Q: The target is the zinc ABC transporter periplasmic-binding protein ZnuA from Natrarchaeobaculum sulfurireducens, possibly just one domain of it. Proteins of this family capture zinc and hand it to a membrane transporter. All structures and binding outcomes discussed here are computed; none is measured.
Target sequence: MGPLQRTRRTVSAGLATLTSGRFGTSPYELHVVDRQTDDAIANYHGHWHGSLPSIPVGESVTLEPVVETADGTELSLGADERYRVEVAVVDESIADGESHGDHVTVTGASPGETAVAFRLLSEGDLEWETSEAIDIDVLPE
Starting binder, a 72-residue minibinder: NEEIERLIARARQIKRQIEQYYERARRAGRLRGGRDRIIFLYRILRRVLRKLRKLYRDLGLEEEYRELYREF

Backbone model:
Amino acid sequence: MGPLQRTRRTVSAGLATLTSGRFGTSPYELHVVDRQTDDAIANYHGHWHGSLPSIPVGESVTLEPVVETADGTELSLGADERYRVEVAVVDESIADGESHGDHVTVTGASPGETAVAFRLLSEGDLEWETSEAIDIDVLPE
Amino acid sequence: NEEIERLIARARQIKRQIEQYYERARRAGRLRGGRDRIIFLYRILRRVLRKLRKLYRDLGLEEEYRELYREF
């Protein structure tokens, strides 16, 4: 019962406030790299900076997270690693997210605006997540 | 406090460089070596903000630091 309840409770985008009330410190910092350009286009360290690319309907972007601990250690991410990152889309009718451990793919489903949050899992358990989601637009063809 | 003021100015300078990078990336589509540069700038910003946090905490000004942090 507990693992299933914990999973349902913890996978909600924009909910985790485990670092809430800390003196302006996040236990992790997350950069988003656009795989196509290899540019780091967004950063989360308690709030977001930067922006995600717009996605035409039917097209996808592939995003690579780079996650660092507060002391500057970069985590090794992957399906076969201790750590992996998952994406959560706020409105799945607008965009669809697929998670692959060390990268995520977001596909435009319908024109509109939605947002995504990132979750860091350690051996399958939620370790941390971005408490705010970052906006993403799906453009008409 | 002169040390606090210097560190705030340094953090703002780093933030301006990050903002300039994003503006250039939007205009050009891609900047060569941009991934490493922007991540490096955020690492330096984090270091400066941690020094500021320590100074504010030592002065009992935690709420003021929280407000300052929102700028960055």
How does this starting design sit on the target?

A: It is modelled as three helices, with the second doing most of the work across the target's strands. Along that helix, binder Arg35 pairs with target Asp38 and Glu64, Arg43 with target Glu68, and Arg46 with target Glu29 and Glu68. Binder Ile38 and Ile39 cover target Ala40 and His31, and binder Tyr42 lies against His31, Asn43 and His45. From helix 1, binder Tyr22 reaches target Ile41, His49 and Gly50. In helix 3, binder Tyr69 meets target Gly24, His45 and His47. So the target offers acidic patches, a small nonpolar strip and a cluster of histidines.

Q: Take Arg46 to Tyr in helix 2 with Arg66 to Asn in helix 3. Does the variant show enhanced affinity over the current lead, which is the starting design?

A: No, diminished: predicted binding is far worse, and the starting design stays the lead. Arg46 had bridged target Glu29 and Glu68, while Arg66 only grazed Phe23 and Gly24. The variant's pose is too uncertain to read new contacts from. Tyrosine has no positive charge to offer the two acids, which may contribute.

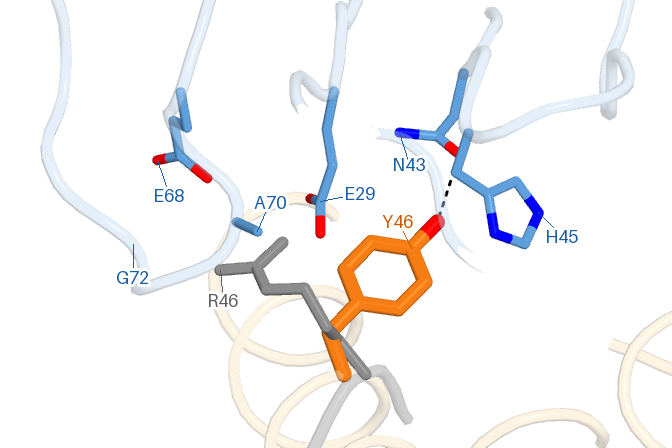
Arg46 to Tyr, with the old side chain in gray, the new one in orange and target residues including Glu29, His45 and Glu68 in blue. Dashes in these pictures mark polar contacts in a single prediction; only those that persist from model to model count as bonds in the text.

Q: Give me a call on Arg50 to Gln plus Arg57 to Glu, both in helix 2: keep, cut, or indifferent?

A: Keep; binding is predicted to improve, and this variant becomes the current lead. Arg50 had only brushed target Ala70, whereas Gln50's side chain hydrogen-bonds to that residue's backbone. Position 57 has no lasting target contact before or after. The new hydrogen bond is a plausible source of the gain, but the mutations came together.

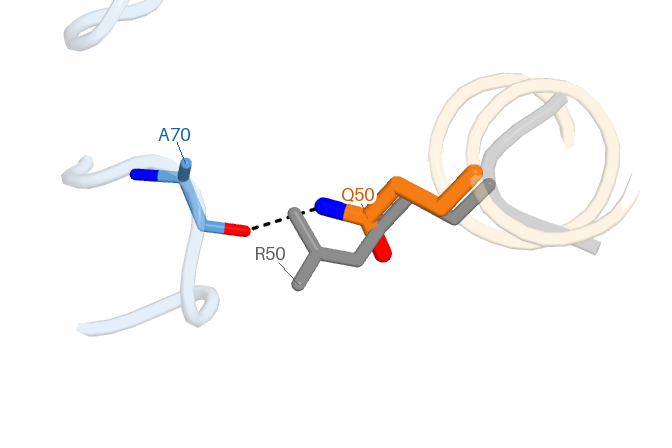
Arg50 to Gln beside target Ala70.

Q: Real talk, is Tyr65 to Phe with Tyr69 to His, both in helix 3, bad news for binding?

A: Yes, binding suffers badly in the prediction, so the current lead stands. Tyr69 had packed against target Gly24, His45 and His47 and hydrogen-bonded to the backbone of His45. His69 keeps only a hydrogen bond to the backbone of Gly24. Position 65 goes from slight contact with Phe23 and Thr25 to nothing steady. The loss of tyrosine's broad aromatic surface at 69 may matter, though the pair leaves the blame shared.

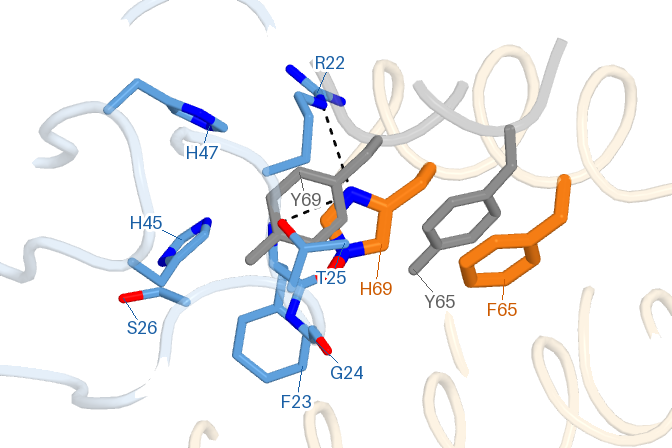
Tyr69 to His and Tyr65 to Phe near target Phe23, Gly24, His45 and His47.

Q: In terms of binding, is the variant with Glu19 to Asp in helix 1 and Tyr42 to Trp in helix 2 an improvement or a regression?

A: An improvement, by prediction, and it becomes the current lead. Trp42 covers the same target residues as Tyr42 did: His31, Asn43, His45 and His49. Binder Tyr69 also gains a hydrogen bond to the side chain of His45. Position 19 touches nothing steadily in either form. Tryptophan's larger aromatic surface probably suits this histidine-rich patch, though the data don't isolate it.

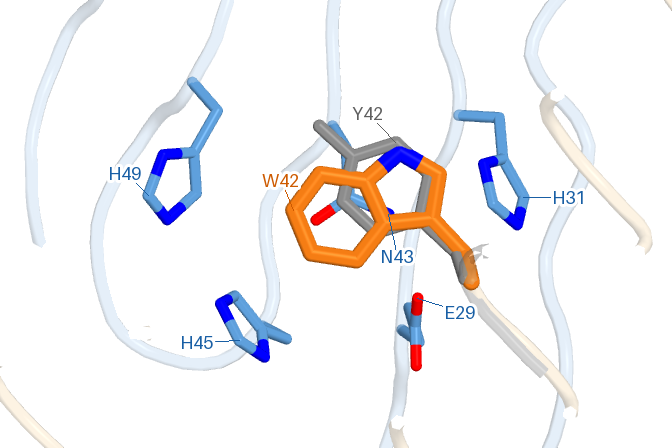
Tyr42 to Trp against target His31, Asn43, His45 and His49.

Q: Now Arg46 to Ile and Gln50 to Leu, one helix 2 turn apart. Is this variant a poorer binder of the target than the current lead?

A: Yes, a much poorer binder in the prediction, and the lead is unchanged. Arg46 had bridged target Glu29 and Glu68 and also reached the backbone of Ala70; Ile46 merely packs against His45. Leu50 loses Gln50's hydrogen bond to Ala70's backbone. Nonpolar side chains cannot replace those charged and polar contacts, a likely reason for the drop. New contacts from Arg53 to target Thr25 and Glu57 to target Arg22 evidently don't compensate.

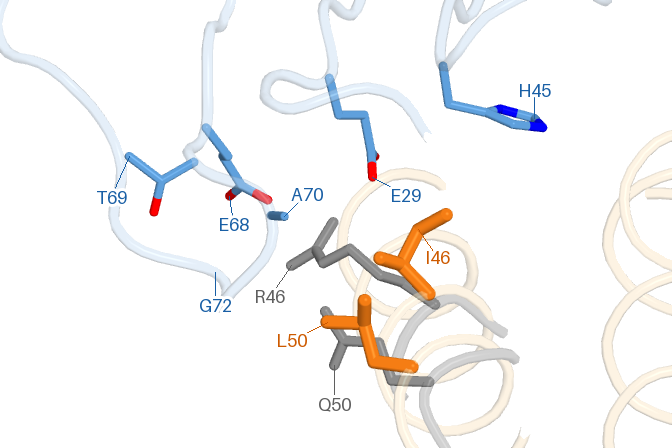
Arg46 to Ile and Gln50 to Leu near target Glu29, His45, Glu68 and Ala70.

Q: Does the Tyr22 to Asn, Trp42 to Glu variant enhance binding of the binder to the target?

A: No, it reduces predicted binding severely, and the lead stays put. Tyr22 had packed on target Ile41, His49 and Gly50, and Trp42 on His31, Asn43, His45 and His49. Neither replacement holds a steady contact, and the whole binder adopts a different pose. Removing two aromatic side chains at once probably undermines this face; which loss weighs more can't be told.

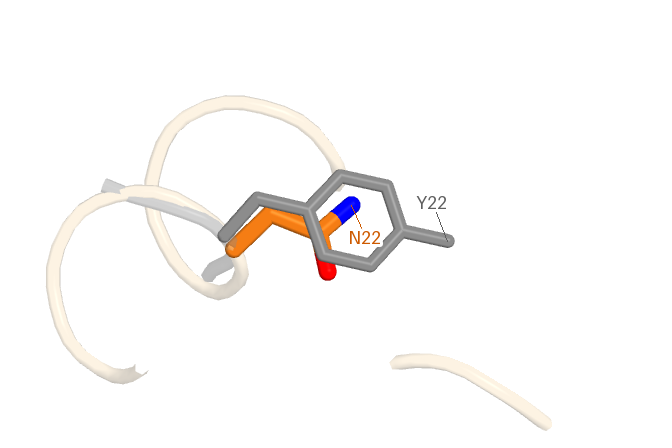
Tyr22 to Asn, with the old binder laid onto the new pose and no target residue close enough to be drawn.

Q: Next, Leu31 to Gly in the loop and Arg53 to Glu in helix 2. Does this variant show enhanced affinity over the current lead?

A: No, comparable: predicted binding is about the same, and the lead is retained. Leu31's backbone hydrogen bond to target Asp39 fades to light contact. Arg53 had packed on target Thr25; Glu53 packs on Phe23 and hydrogen-bonds to its backbone. Binder Glu57 gains a salt bridge with target Arg22, while Arg43 loses its bridge to Glu74. Gains and losses may roughly cancel.

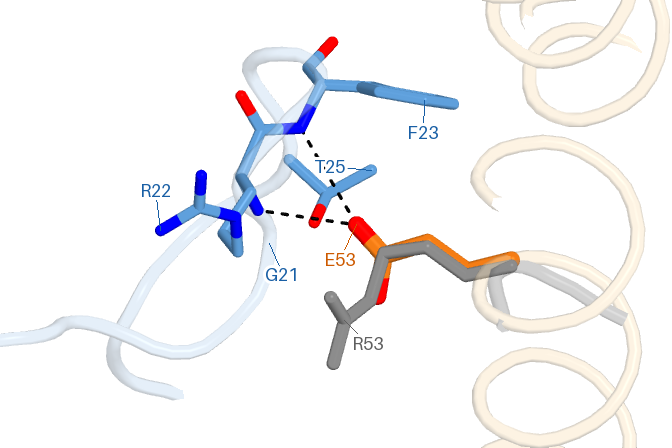
Arg53 to Glu near target Arg22, Phe23 and Thr25.

Q: Give me a call on Asp19 to Glu with Tyr22 to Arg, both in helix 1: keep, cut, or indifferent?

A: Indifferent; binding is predicted to be flat, and the lead remains. Arg22 gives up Tyr22's packing on target Ile41, His49 and Gly50 for a hydrogen bond to Asn43. Position 19 still has no steady contact. Trp42 also gains a hydrogen bond to Asn43, but Tyr69 loses its bond to His45's side chain. A long polar side chain seems tolerated at 22, perhaps because it can still reach the target.

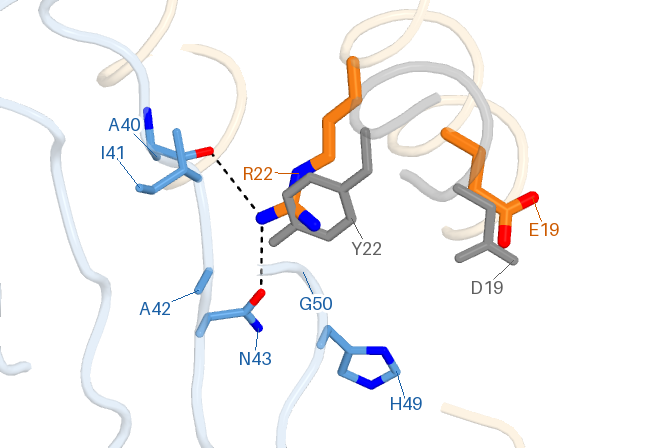
Tyr22 to Arg and Asp19 to Glu near target Ile41, Asn43, His49 and Gly50.

Q: Real talk, is Arg35 to Lys with Trp42 to Asn, both in helix 2, bad news for binding?

A: Yes, predicted binding suffers, and the lead holds. Lys35 reproduces Arg35's contacts, packing on target Val33 and Asp38 and pairing with Asp38's charge. Asn42, however, keeps only His31 and a hydrogen bond to Asn43, losing Trp42's contact with His45 and His49. The lost aromatic surface is the likelier cause, though the mutations weren't separated.

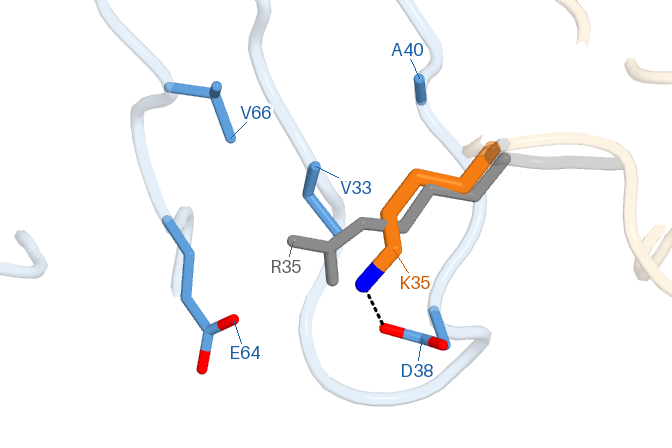
Arg35 to Lys near target Val33, Asp38 and Glu64.

Q: In terms of binding, is Arg53 to Asp plus Glu57 to Arg, both in helix 2, an improvement or a regression over the current lead?

A: Neither; it is predicted to perform on par, so the lead doesn't change. Arg53 had packed on target Thr25, while Asp53 only skims Arg22, Gly24 and Thr25. Arg57 now sits close to target Arg22, like charge near like. That should be unfavorable, yet no net cost appears, and the contacts don't explain why.

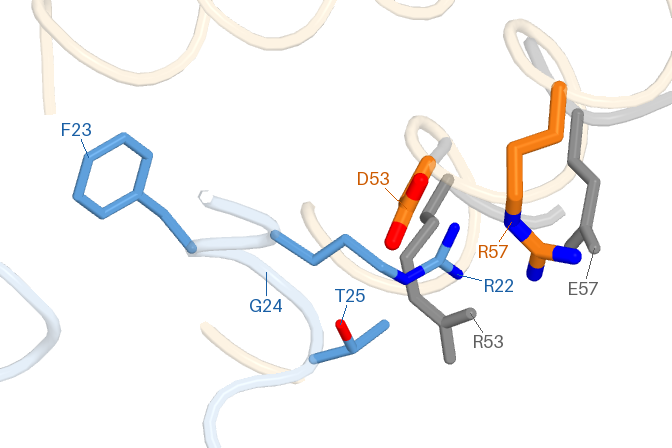
Arg53 to Asp and Glu57 to Arg near target Arg22, Phe23, Gly24 and Thr25.

Q: Consider Lys15 to Ser in helix 1 and Ile39 to Tyr in helix 2. Is this variant a poorer binder of the target than the current lead?

A: Yes, a poorer binder by prediction, and the lead is kept. Ile39 had packed on target His31 and Ala40; Tyr39 retains only His31. Nearby, Ile38 loses Ala40 and Arg43 loses its bridge to Glu74. Lys15's faint contact with His49 also goes. Tyrosine may be too bulky for this strip, and a new hydrogen bond from Tyr21 to Ala40's backbone doesn't rescue the result.

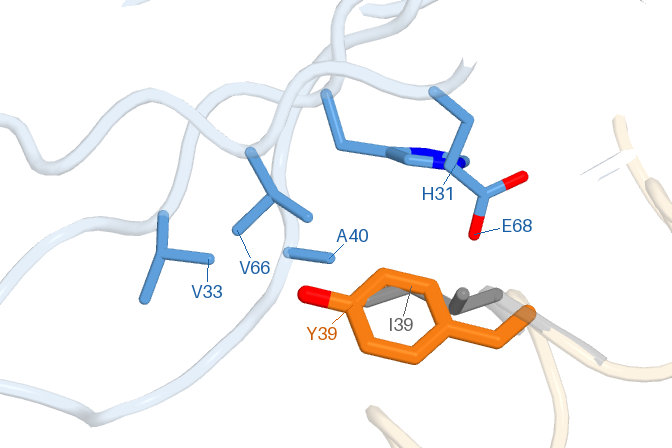
Ile39 to Tyr near target His31, Ala40 and Glu68.

Q: Does the Arg43 to Ser, Arg70 to Glu variant, changing helices 2 and 3, enhance binding of the binder to the target?

A: No, predicted binding is essentially unaltered, and the lead stays. That is notable, because Arg43 had bridged target Glu68 and Glu74 and Ser43 touches nothing steadily. Position 70 lightly contacts His47 either way. Perhaps Arg46, which also pairs with Glu68, makes Arg43's charge partly redundant.

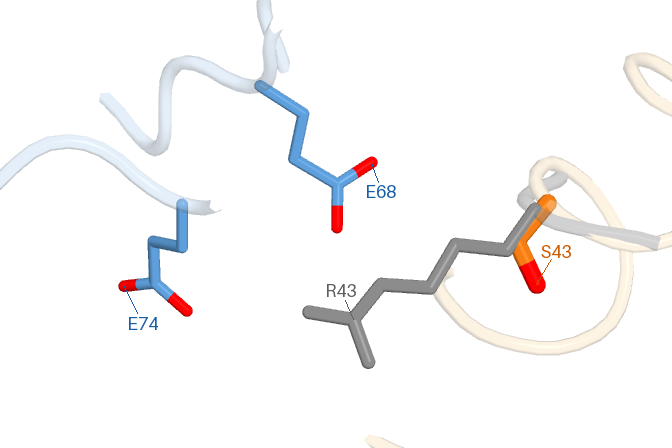
Arg43 to Ser near target Glu68 and Glu74.

Q: Leu31 to Asp in the loop, with Arg46 to Gly in helix 2: does this variant show enhanced affinity over the current lead?

A: No, diminished: binding is predicted to be worse, and the lead is untouched. Gly46 has no side chain to meet target Glu29, Glu68 or Ala70, all of which Arg46 engaged. Asp31 loses the backbone hydrogen bond to target Asp39, and an acid beside an acid is unlikely to help. Tyr21 and Arg53 pick up hydrogen bonds on the target, but these don't offset the losses.

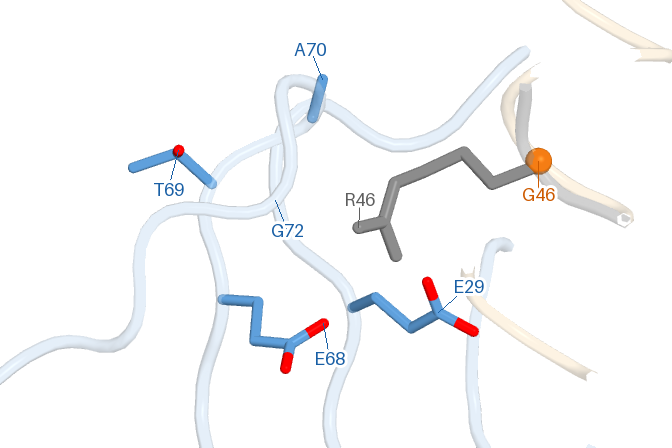
Arg46 to Gly near target Glu29, Glu68 and Ala70.

Q: Give me a call on Arg30 to Glu in the loop with Ile39 to Arg in helix 2: keep, cut, or indifferent?

A: Cut; predicted binding worsens greatly, and the lead stands. Arg30's packing on target Thr37 vanishes with Glu30. Arg39 still packs on His31 and bridges Glu68 and Glu74, but loses Ala40, while Arg43 loses its packing on Glu68 and its bridge to Glu74. The new charge thus partly duplicates an existing one, likely at the expense of nonpolar cover.

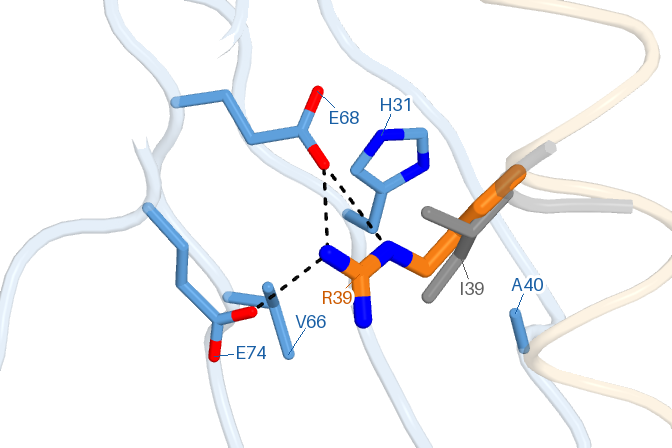
Ile39 to Arg near target His31, Ala40, Glu68 and Glu74.

Q: Real talk, is Arg46 to His in helix 2 with Phe72 to Asn at the tail bad news for binding?

A: Yes, binding suffers in the prediction, and the lead is unchanged. His46 hydrogen-bonds to target Glu29 and His45 but no longer reaches Glu68 or Ala70. Asn72 keeps the backbone hydrogen bonds that Phe72 made to His45 and His49. Histidine's shorter, often uncharged side chain is probably a weak stand-in for arginine between two acids.

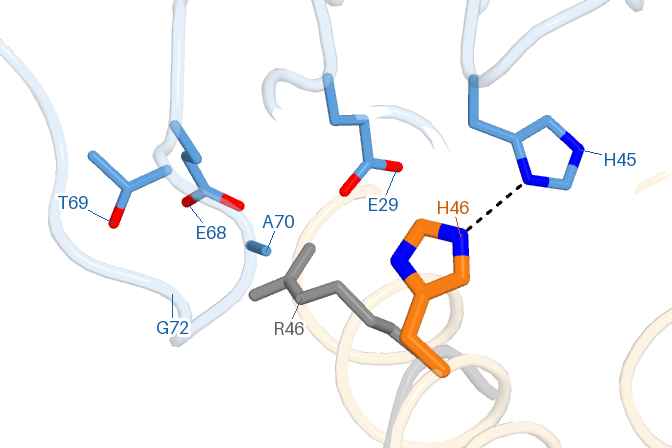
Arg46 to His near target Glu29, His45, Glu68 and Ala70.

Q: In terms of binding, is Arg30 to Gln in the loop plus Tyr65 to Phe in helix 3 an improvement or a regression?

A: Neither; it is predicted to perform on par, and the lead remains. Gln30 still packs on target Thr37 and adds a hydrogen bond to its backbone. Phe65 packs on Phe23, which Tyr65 only grazed, and binder Glu62 gains a salt bridge with target Arg22. Why these extra contacts bring no predicted gain isn't clear from the model.

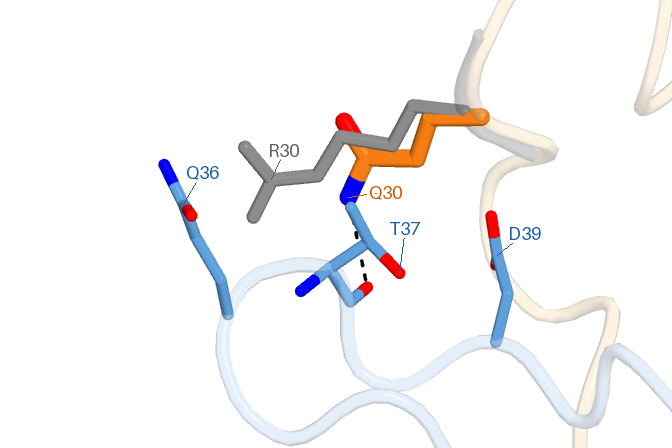
Arg30 to Gln near target Gln36, Thr37 and Asp39.

Q: Arg26 to Pro in helix 1 and Leu31 to Ile in the loop: is this variant a poorer binder of the target than the current lead?

A: No, an equivalent binder by prediction, so the lead is kept. Position 26 has no steady contact before or after. Ile31 loses the backbone hydrogen bond to target Asp39, but Tyr21 gains one to the same residue, which may balance the loss.

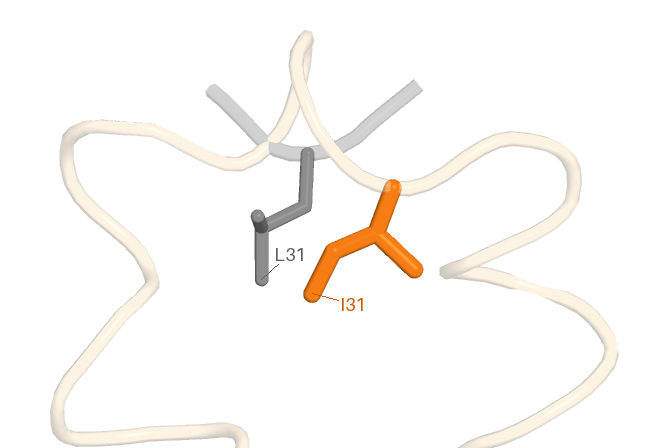
Leu31 to Ile, with the old binder laid onto the new pose and no target residue close enough to be drawn.

Q: Does the variant with Arg30 to Gly in the loop and Ile44 to Gln in helix 2 enhance binding of the binder to the target?

A: Yes, it is predicted to enhance binding, and it becomes the current lead. Arg30's packing on target Thr37 gives way to slight contact between Gly30 and Asp39. Meanwhile Tyr21 packs on Asp39 and hydrogen-bonds to it. Position 44 touches nothing steadily in either form. Less bulk at 30 may let Tyr21 settle there, but the benefit can't be assigned to one mutation.

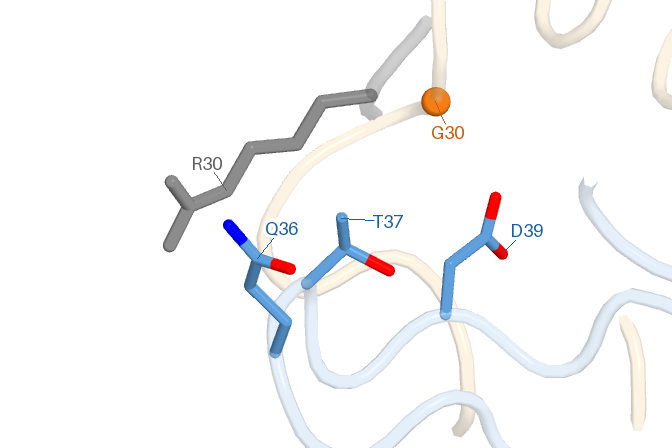
Arg30 to Gly near target Gln36, Thr37 and Asp39.

Q: Ile39 to Val and Arg46 to Phe, both in helix 2: does this variant show enhanced affinity over the current lead?

A: No, diminished: predicted binding is far worse, and the lead survives. Val39 keeps target His31 but loses Ala40. Phe46 packs on Glu29 and His45, without Arg46's salt bridges to Glu29 and Glu68, and Tyr69 loses its hydrogen bond to His45's side chain. An uncharged ring facing acids is a likely weakness, with the smaller valine possibly adding to it.

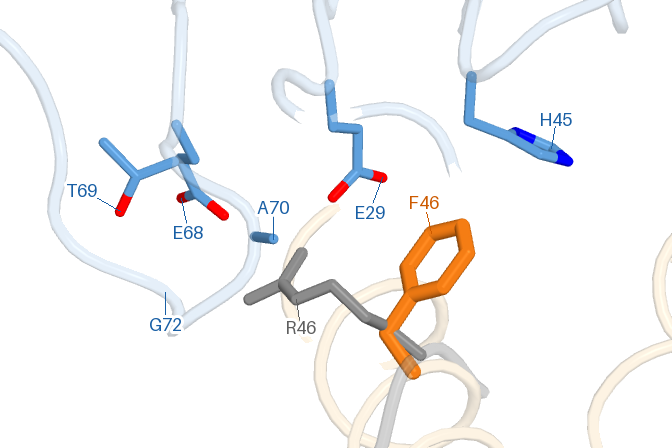
Arg46 to Phe near target Glu29, His45, Glu68 and Ala70.

Q: Which design is the overall best, then?

A: The variant carrying Glu19 to Asp, Arg30 to Gly, Tyr42 to Trp, Ile44 to Gln, Arg50 to Gln and Arg57 to Glu. It is predicted to bind far better than the starting design, with a confidently modelled interface.
Final binder sequence: NEEIERLIARARQIKRQIDQYYERARRAGGLRGGRDRIIFLWRQLRRVLQKLRKLYEDLGLEEEYRELYREF

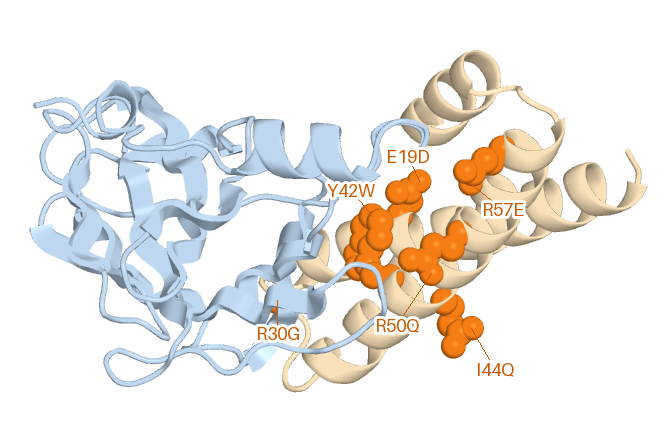
The whole final complex, with the target in pale blue, the binder in pale orange and the side chains that differ from the start as orange spheres.

Q: What does this target want from a binder?

A: The predictions favor a long, positively charged side chain at 46, between target Glu29 and Glu68. Tyr, Ile, Gly, His and Phe there all came with losses, though always beside a second mutation. Position 35 also suits a positive charge facing target Asp38; lysine preserves the contacts, but its effect wasn't isolated.

At 42, a large aromatic looks best against the target's histidines: Trp arrived with a gain, while Asn and Glu arrived with losses. Tyr69 seems worth keeping for the same patch. At 39, isoleucine fits over target His31 and Ala40, and Tyr, Arg and Val all appeared in weaker variants. At 50, a polar glutamine able to reach Ala70's backbone is favored over leucine, again with paired changes.

Other positions are more forgiving. Arg43 can become Ser, Arg53 can become acidic, and Tyr22 can become Arg, each without a predicted net loss in the pairs tried. In the loop, 30 accepts Gln and does well as Gly, while 31 tolerates Gly or Ile. Acids at 30 and 31 appeared only in losing pairs, so they are best avoided near target Asp39. Above all, the predictions advise against giving up the charge at 46 or the aromatic surface at 42 in exchange for scattered new contacts elsewhere.